Client: The target is a Bacteroidota carboxypeptidase regulatory-like domain-containing protein: MKNTLACLLLFLLLLSCDKENTIRSGVETRVSGRVTDHSGVPIADVKVKIGEFRQKNGSLYVNEYFERWIDSSSTNSNGEYDFLFKTTGKGSSYTFFLANSPIDEQHYWGGTNGIPIMNLGGSFTFSTNQFFYLYPCDITFNATGATGFPLYISHDTTFFSDENSRINSGSAVAKRIYISKYYPQTVTIMRAKTNGTMQKATYSFPASNAETLTTQSITINETDFVDI

My starting minibinder is: DDDERFRRIILRAKDGGKYFEFYFDFSKDGSVEPFYHLAFDEEDDFYDVEDLLDVLRRFLSELFPDDEELAEELLLKLIDFIRRR

The predicted pose of the binder on its target:
Amino acid sequence: MKNTLACLLLFLLLLSCDKENTIRSGVETRVSGRVTDHSGVPIADVKVKIGEFRQKNGSLYVNEYFERWIDSSSTNSNGEYDFLFKTTGKGSSYTFFLANSPIDEQHYWGGTNGIPIMNLGGSFTFSTNQFFYLYPCDITFNATGATGFPLYISHDTTFFSDENSRINSGSAVAKRIYISKYYPQTVTIMRAKTNGTMQKATYSFPASNAETLTTQSITINETDFVDI
Amino acid sequence: DDDERFRRIILRAKDGGKYFEFYFDFSKDGSVEPFYHLAFDEEDDFYDVEDLLDVLRRFLSELFPDDEELAEELLLKLIDFIRRR
Repeated sequence: MKNTLACLLLFLLLLSCDKENTIRSGVETRVSGRVTDHSGVPIADVKVKIGEFRQKNGSLYVNEYFERWIDSSSTNSNGEYDFLFKTTGKGSSYTFFLANSPIDEQHYWGGTNGIPIMNLGGSFTFSTNQFFYLYPCDITFNATGATGFPLYISHDTTFFSDENSRINSGSAVAKRIYISKYYPQTVTIMRAKTNGTMQKATYSFPASNAETLTTQSITINETDFVDI
Repeated sequence: DDDERFRRIILRAKDGGKYFEFYFDFSKDGSVEPFYHLAFDEEDDFYDVEDLLDVLRRFLSELFPDDEELAEELLLKLIDFIRRR
């Protein structure tokens, strides 16, 4: 096989390259911060990760596609992290992640969904006191007094967009949420009426630190809805 | 590693002097988690829009053409966020 095929393949790869600007290799950024709970107690062993993404042009929005984790660290016994990472020359953007790091599968910490690092080559600092244990609670929704299905469930500490975030009929349904011990929780039930009016009904329930599964009940009535 | 691959969509809009940055994170199991926050007001990539709600409605419809309930759910959550701010 001659080098002609390899040159042609390289040329074809160049023609198919993403037209987005990639960031040059070797740009060094400092990443630091501190993680505590609401009371200021430091939380050790929380993972911090840097994700490399490729961006795709859009007129109104940006698509980012994950390429790789390029670096990671963990908080120390003081809840602190401080490290450097370097760009690879292949990414369009770099994003900071503080992991939700459950100690077991039924407890969640309040990590981040990822924060774009806008000042590569400088310093990026992120600290939080919102890293909580969350406790499982099954909420039974009774919607026999409501209309305008499907109803959509929104909750303070978790965001889901799947069949578990929806109530399709007036029959009672149970959905699992995870709640904080620090403050009362809210659940918001939302709907779009056929006339285009958008509405919500909001329900509060107490904070909990119960290690076993708890249950709550919410009755949704037509009169509970207000316009958004 | 394909198992760690996920997609994020970022919408940046300026409306009425407020800067909004909306994130839509797609998990490998097909769930979508919206995440949003107010952005710093010096960012250059924000679209100045006349009707943010109409832009969001159209955006979500184009993003999820085969899942009207998902688009509706996300729109409701975003409108509630915007009107509380």

Where does it sit?

Consultant: Its first strand pairs with target Val62, Glu64 and Phe66, beside Leu60 and Tyr61. Its second helix lies across target Tyr152, Met190, Ala192 and Met198, with salt bridges to Arg166 and Lys200. All structures and binding changes here are computed, not measured.

Client: Binder Leu11, in the first strand, rests on target Leu60 and Tyr61. Would L11P make the binder better?

Consultant: Probably not; it looks far worse. No reliable bound arrangement emerges. Proline lacks a backbone NH and likely distorts the strand.

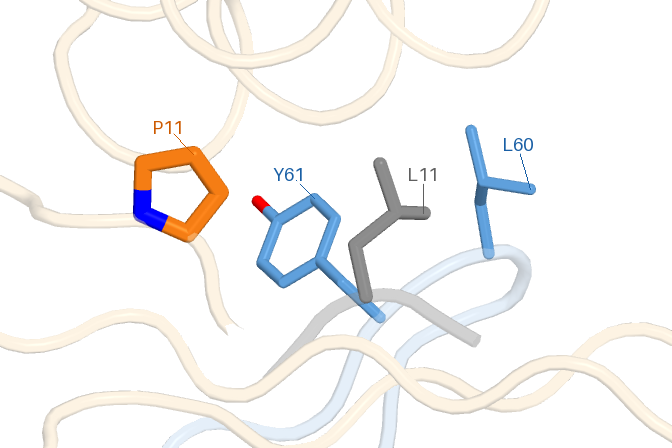
L11P overlaid on the earlier pose beside target Leu60 and Tyr61, with the old side chain gray, the new orange and target residues blue. Each close-up shows one of several predicted models, with close polar atoms joined by dashes; the text goes by what most predictions agree on, which may be fewer bonds.

Client: Asp25, in the second strand, grazes target Asn113. Is D25S neutral for binding?

Consultant: Yes, predicted neutral. Serine makes no lasting contact, so that touch probably matters little.

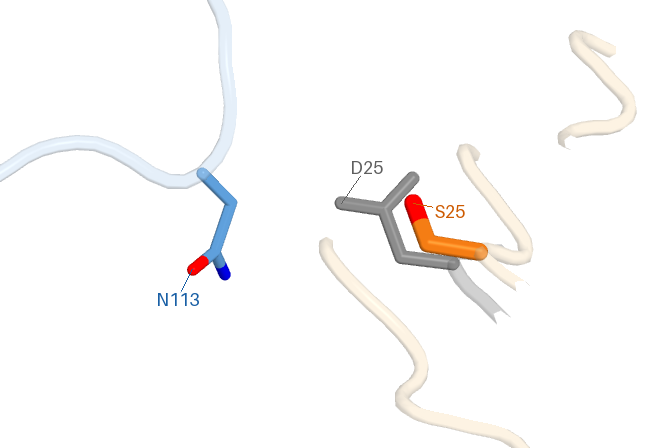
D25S near target Asn113.

Client: Ser27, in the same strand, has no stable target contact. Does S27R leave binding unchanged?

Consultant: No, predicted binding goes up, and this mutant becomes the baseline. Arginine makes no stable contact either. Binder Lys77 gains a hydrogen bond to the backbone of target Ile153, but any link is indirect.

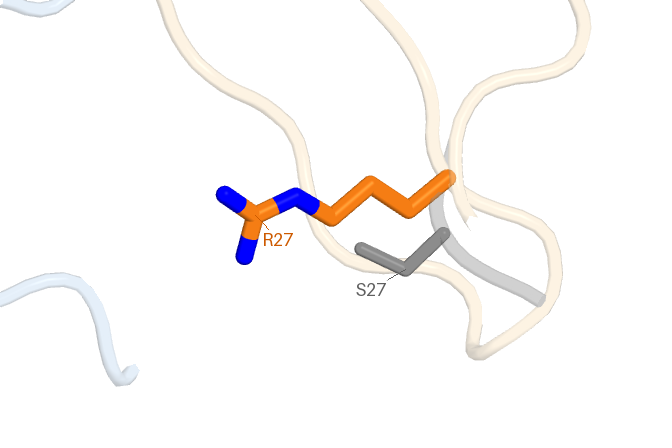
S27R, with no target residue close enough to draw.

Client: Leu74, in the second helix, has no settled target partner. Is L74Y worth pursuing?

Consultant: No, it is expected to bind worse. Tyrosine reaches target Phe159, but binder Lys77 loses its new hydrogen bond and binder Arg5 leaves target Phe97. Accommodating it may cost more than it gains.

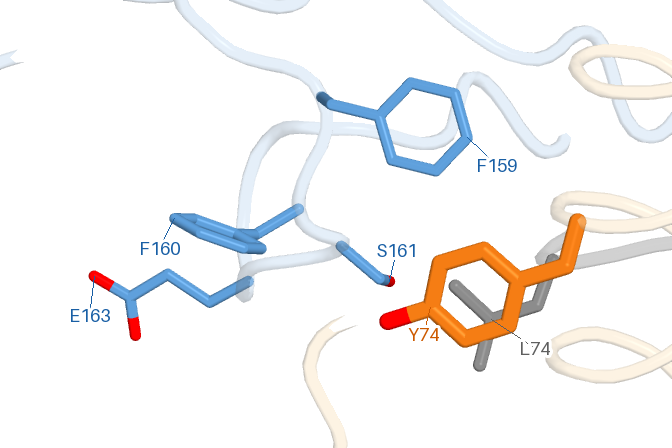
L74Y near target Phe159, Phe160 and Ser161.

Client: Val32, in the third strand, makes no regular contact; Leu53, in the first helix, touches target Met198. Does V32N with L53W help or hurt?

Consultant: It hurts badly in the prediction. Asparagine only brushes target Phe160 and Ser161, and tryptophan loses Met198. Asparagine's poor strand preference or tryptophan's bulk could be responsible.

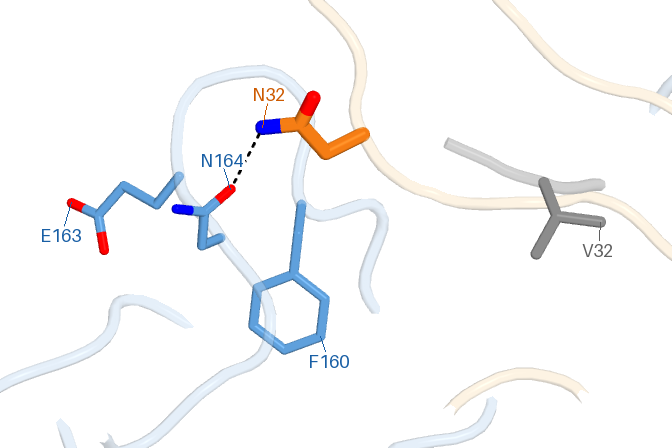
V32N near target Phe160, Glu163 and Asn164, with the old binder overlaid on the new pose.

Client: Glu69, in the second helix, touches target Pro150 and forms a salt bridge with Arg166. Where does E69A stand against the baseline?

Consultant: Level, as modelled. Alanine gives up both, while its backbone hydrogen-bonds to target Tyr152. The bridge seems dispensable, perhaps because binder Glu73 also pairs with Arg166.

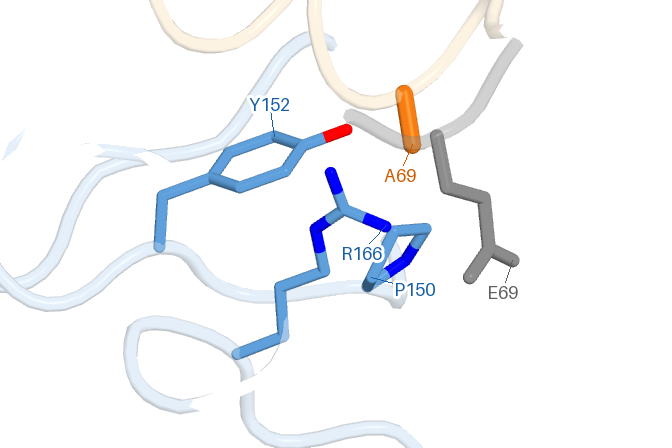
E69A with target Pro150, Tyr152 and Arg166.

Client: Phe59, in the first helix, lies against target Tyr61. Would F59Y improve the binder?

Consultant: Probably not; it looks worse. The ring still meets Tyr61, but the binder shifts, and its Asp67 pairs with target Arg166. The added hydroxyl may fit poorly in this hydrophobic cluster.

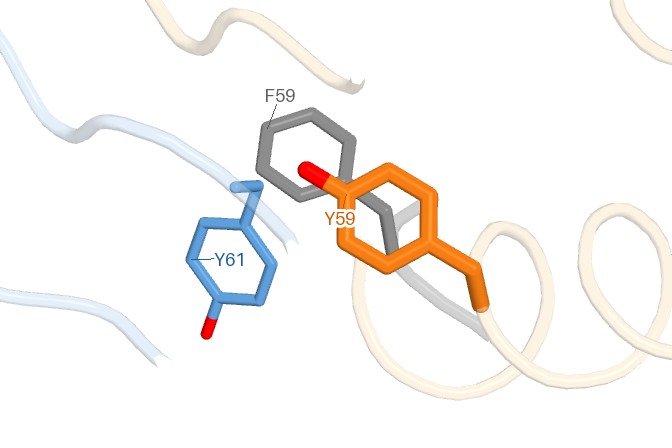
F59Y beside target Tyr61.

Client: Asp25 now touches target Phe53. Asp80, in the second helix, meets target Met190 and Ile228 and pairs with Lys200. Is D25F with D80E neutral?

Consultant: No, it is predicted to be detrimental. Phenylalanine contacts target Asn113 instead, glutamate keeps all of aspartate's partners, and binder Lys77 loses its bond to target Ile153. The contacts don't single out either edit.

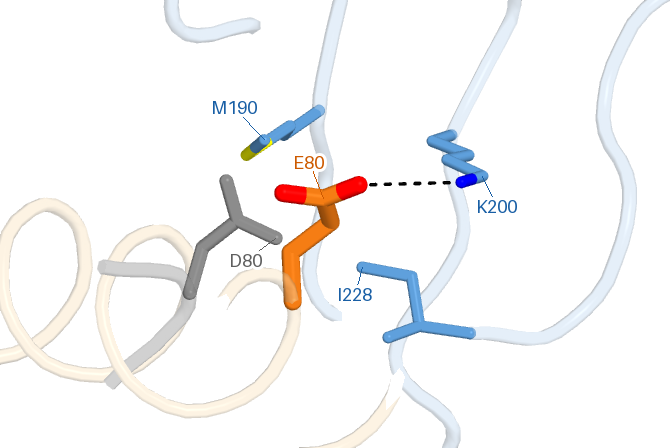
D80E with target Met190, Lys200 and Ile228.

Client: Arg8, in the first strand, touches target Phe53, pairs with Glu64 and hydrogen-bonds to Thr95. Glu73, in the second helix, touches target Tyr152 and pairs with Arg166. Does R8L with E73M leave binding unchanged?

Consultant: No, computed binding goes down, and the binder shifts. The Phe53 and Tyr152 contacts and backbone pairing with Glu64 survive, but both salt bridges and the Thr95 bond vanish. Losing these polar links is a plausible cause, though their shares are unknown.

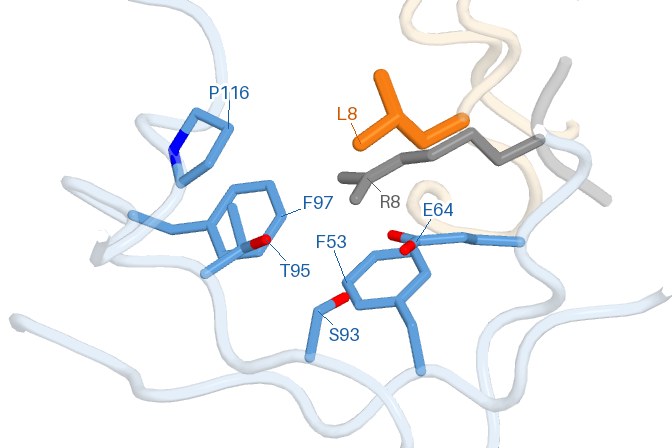
R8L among target Phe53, Glu64 and Thr95.

Client: Next to Arg8, binder Ile9 leans on target Tyr61. Is R8K with I9D worth pursuing?

Consultant: No, predicted binding is far worse, with no dependable placement. Lysine keeps the charge but offers fewer hydrogen bonds, while aspartate puts a charge against an aromatic ring and suits strands poorly. Either could contribute.

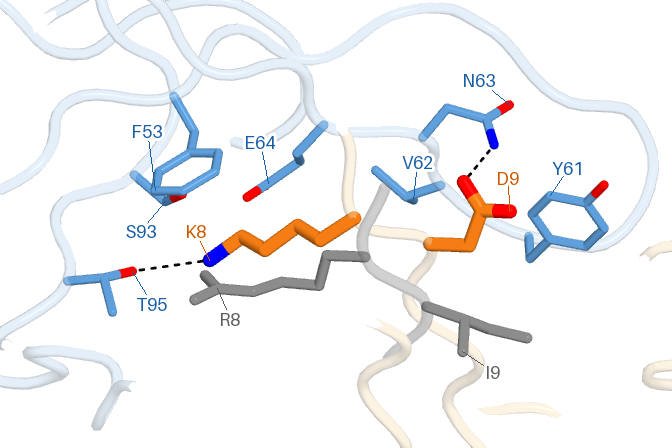
R8K and I9D near target Tyr61, Glu64 and Thr95.

Client: Leu76, in the second helix, nestles among target Tyr152, Met190, Arg191, Ala192 and Met198. Does L76Y help or hurt?

Consultant: It hurts greatly, as modelled. Tyrosine has the same neighbours, but binder Glu72 leaves target Ala192 and binder Lys77 leaves target Ser154. An oversized ring probably props the helix away.

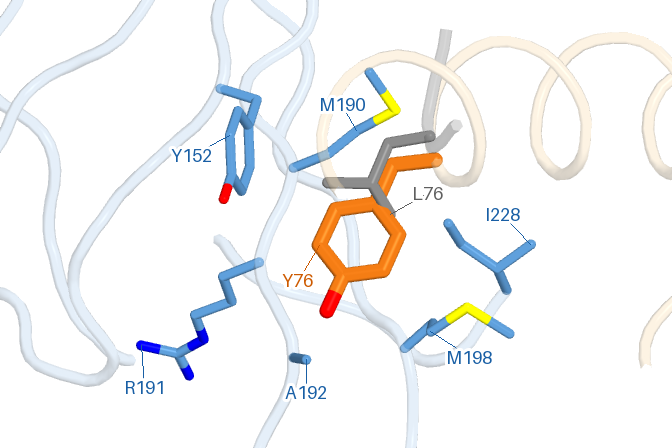
L76Y among target Tyr152, Met190, Ala192 and Met198.

Client: Glu72, a turn earlier, hydrogen-bonds to target Tyr152 and lies against that residue and Ala192. Where does E72G stand?

Consultant: Behind the baseline in predicted binding. Glycine loses these contacts, and its flexibility may also loosen the helix.

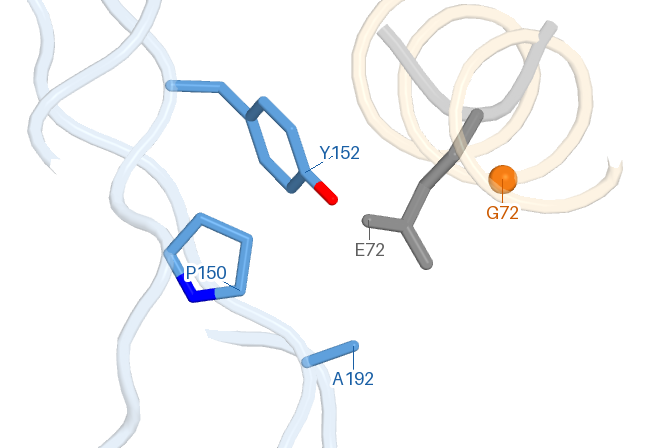
E72G near target Pro150, Tyr152 and Ala192.

Client: Ile9 contacts target Tyr61, and Leu70, in the second helix, skims target Arg166. Would I9L with L70K make the binder better?

Consultant: Probably, yes, and this becomes the baseline. Leucine keeps Tyr61, while lysine lies against target Ser161 and hydrogen-bonds to its backbone. Binder Leu74 gains target Phe159, and binder Glu33 gains target Asn113 and Thr158. A closer fit around the target's Phe159 loop may explain it, but neither edit is isolated.

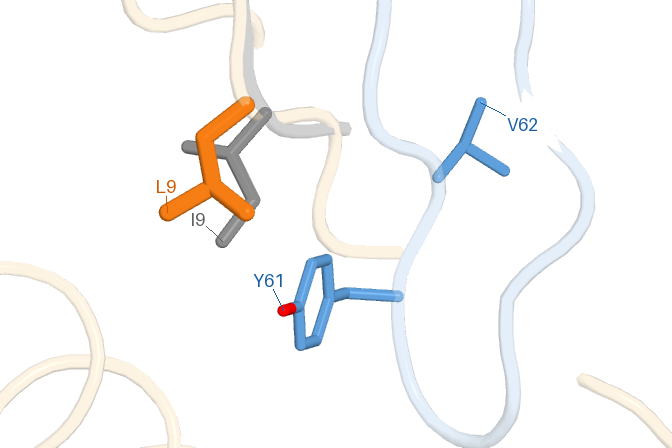
I9L beside target Tyr61 and Val62.

Client: Ala13, in the first strand, has no lasting contact; Val55, in the first helix, touches target Leu60 and Tyr61. Is A13G with V55I neutral?

Consultant: Yes, neutral by prediction. Glycine finds no partner, and isoleucine retains only Tyr61, which may be hydrophobic contact enough.

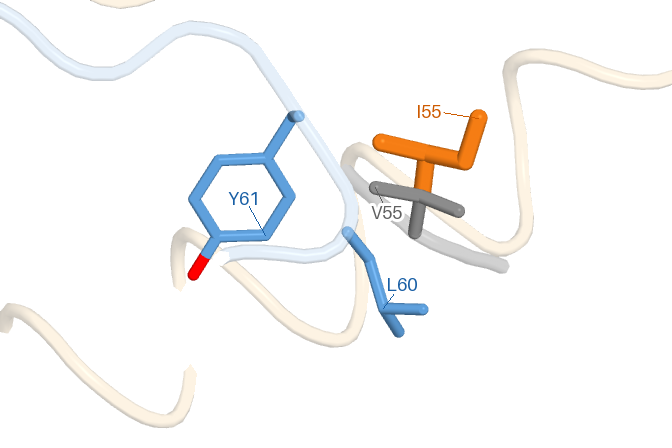
V55I near target Leu60 and Tyr61.

Client: Asp2, in the opening loop, has no stable partner. Arg7, in the first strand, rests on target Tyr65 and hydrogen-bonds to it. Does D2Q with R7D leave binding unchanged?

Consultant: No, predicted binding drops sharply. Glutamine touches target Ala99, while aspartate stays against Tyr65 but bonds to the Phe66 backbone instead. The binder shifts, and its third strand loses contacts with target Phe159 and Phe160. Reversing the charge near target Glu64 is a suspect, though unproven.

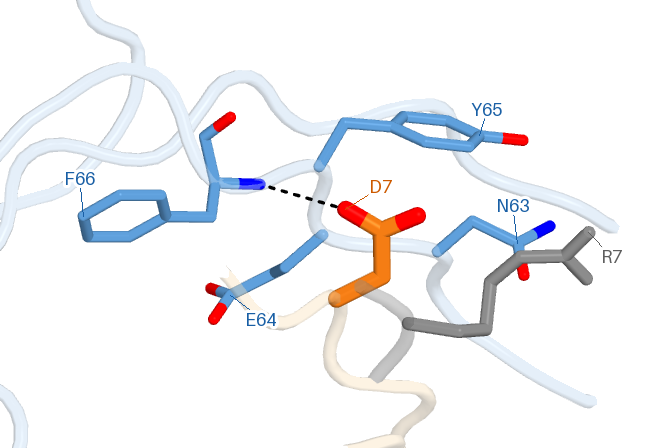
R7D beside target Glu64, Tyr65 and Phe66.

Client: Again Asp2 has no partner, and Glu72 holds target Tyr152 and Ala192. Is D2L with E72L worth pursuing?

Consultant: Not for binding, which is predicted to stay about the same. Leu2 finds no partner, Leu72 keeps Ala192, and binder Glu69 takes over the Tyr152 hydrogen bond. Given the glycine result, position 72 may need a helix-friendly side chain more than a charge.

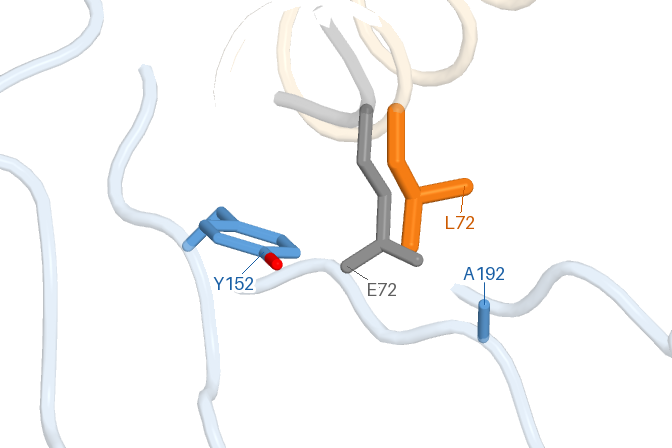
E72L near target Tyr152 and Ala192.

Client: Phe40, in a binder loop, has no regular target contact. Does F40E help or hurt?

Consultant: Neither, by prediction. Glutamate also stays clear of the target, which probably explains the tolerance.

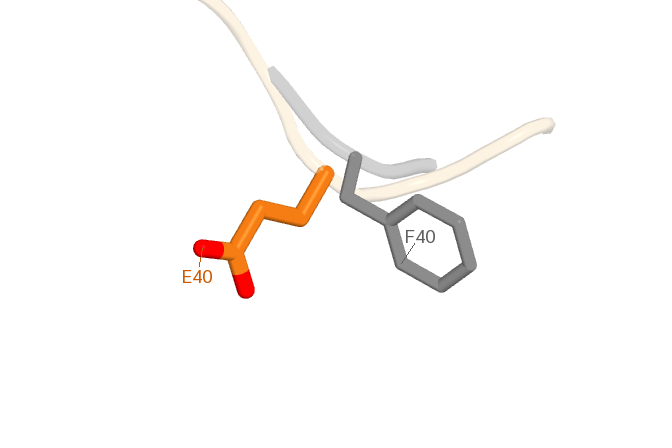
F40E, with no target residue within drawing range.

Client: In the second helix, Leu74 now touches target Phe159 and Ser161, and Leu78 touches Phe159. Where does L74F with L78V stand?

Consultant: Level with the baseline, as computed. Both keep their partners and phenylalanine adds target Phe160, but binder Lys70 loses its bond to Ser161. Gains and losses may cancel. A ring is tolerable at 74 here, though both the baseline and the neighbouring edit differ from the tyrosine mutant.

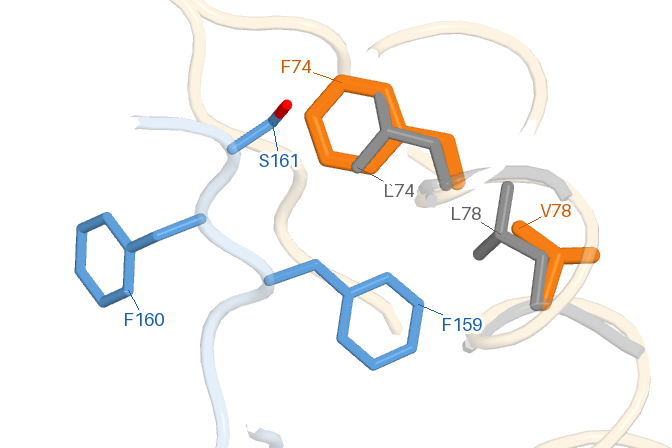
L74F and L78V against target Phe159, Phe160 and Ser161.

Client: Which design comes out best?

Consultant: The one carrying S27R, I9L and L70K, predicted to bind far better than the start, with a confidently modelled interface: DDDERFRRLILRAKDGGKYFEFYFDFRKDGSVEPFYHLAFDEEDDFYDVEDLLDVLRRFLSELFPDDEEKAEELLLKLIDFIRRR

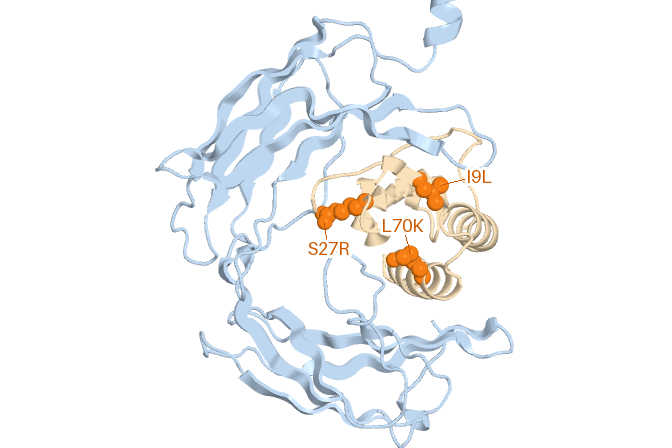
The final complex, with the target pale blue, the binder pale orange and changed side chains as orange spheres.

Client: What does this target want from a binder?

Consultant: The predictions favor an intact first strand paired with target Val62, Glu64 and Phe66. They favor arginines at binder positions 7 and 8, facing target Tyr65 and Glu64, and hydrophobic residues at 9, 55 and 59 around target Tyr61.

On the second helix, they favor leucine at 76 in the Tyr152–Met190–Met198 pocket and a substantial side chain at 72. The best model also keeps acids at 73 and 80 opposite target Arg166 and Lys200. It meets the target's Phe159 loop with hydrophobic residues at 74, 78 and 81, lysines at 70 and 77, and the backbone of 32. Arginine at 27 appears to help indirectly, while 40 and 69 look more forgiving.

Avoid proline at 11, glycine at 72 and tyrosine at 59, 74 or 76. Be wary of aspartate at 7 or 9, although each appears only alongside another edit.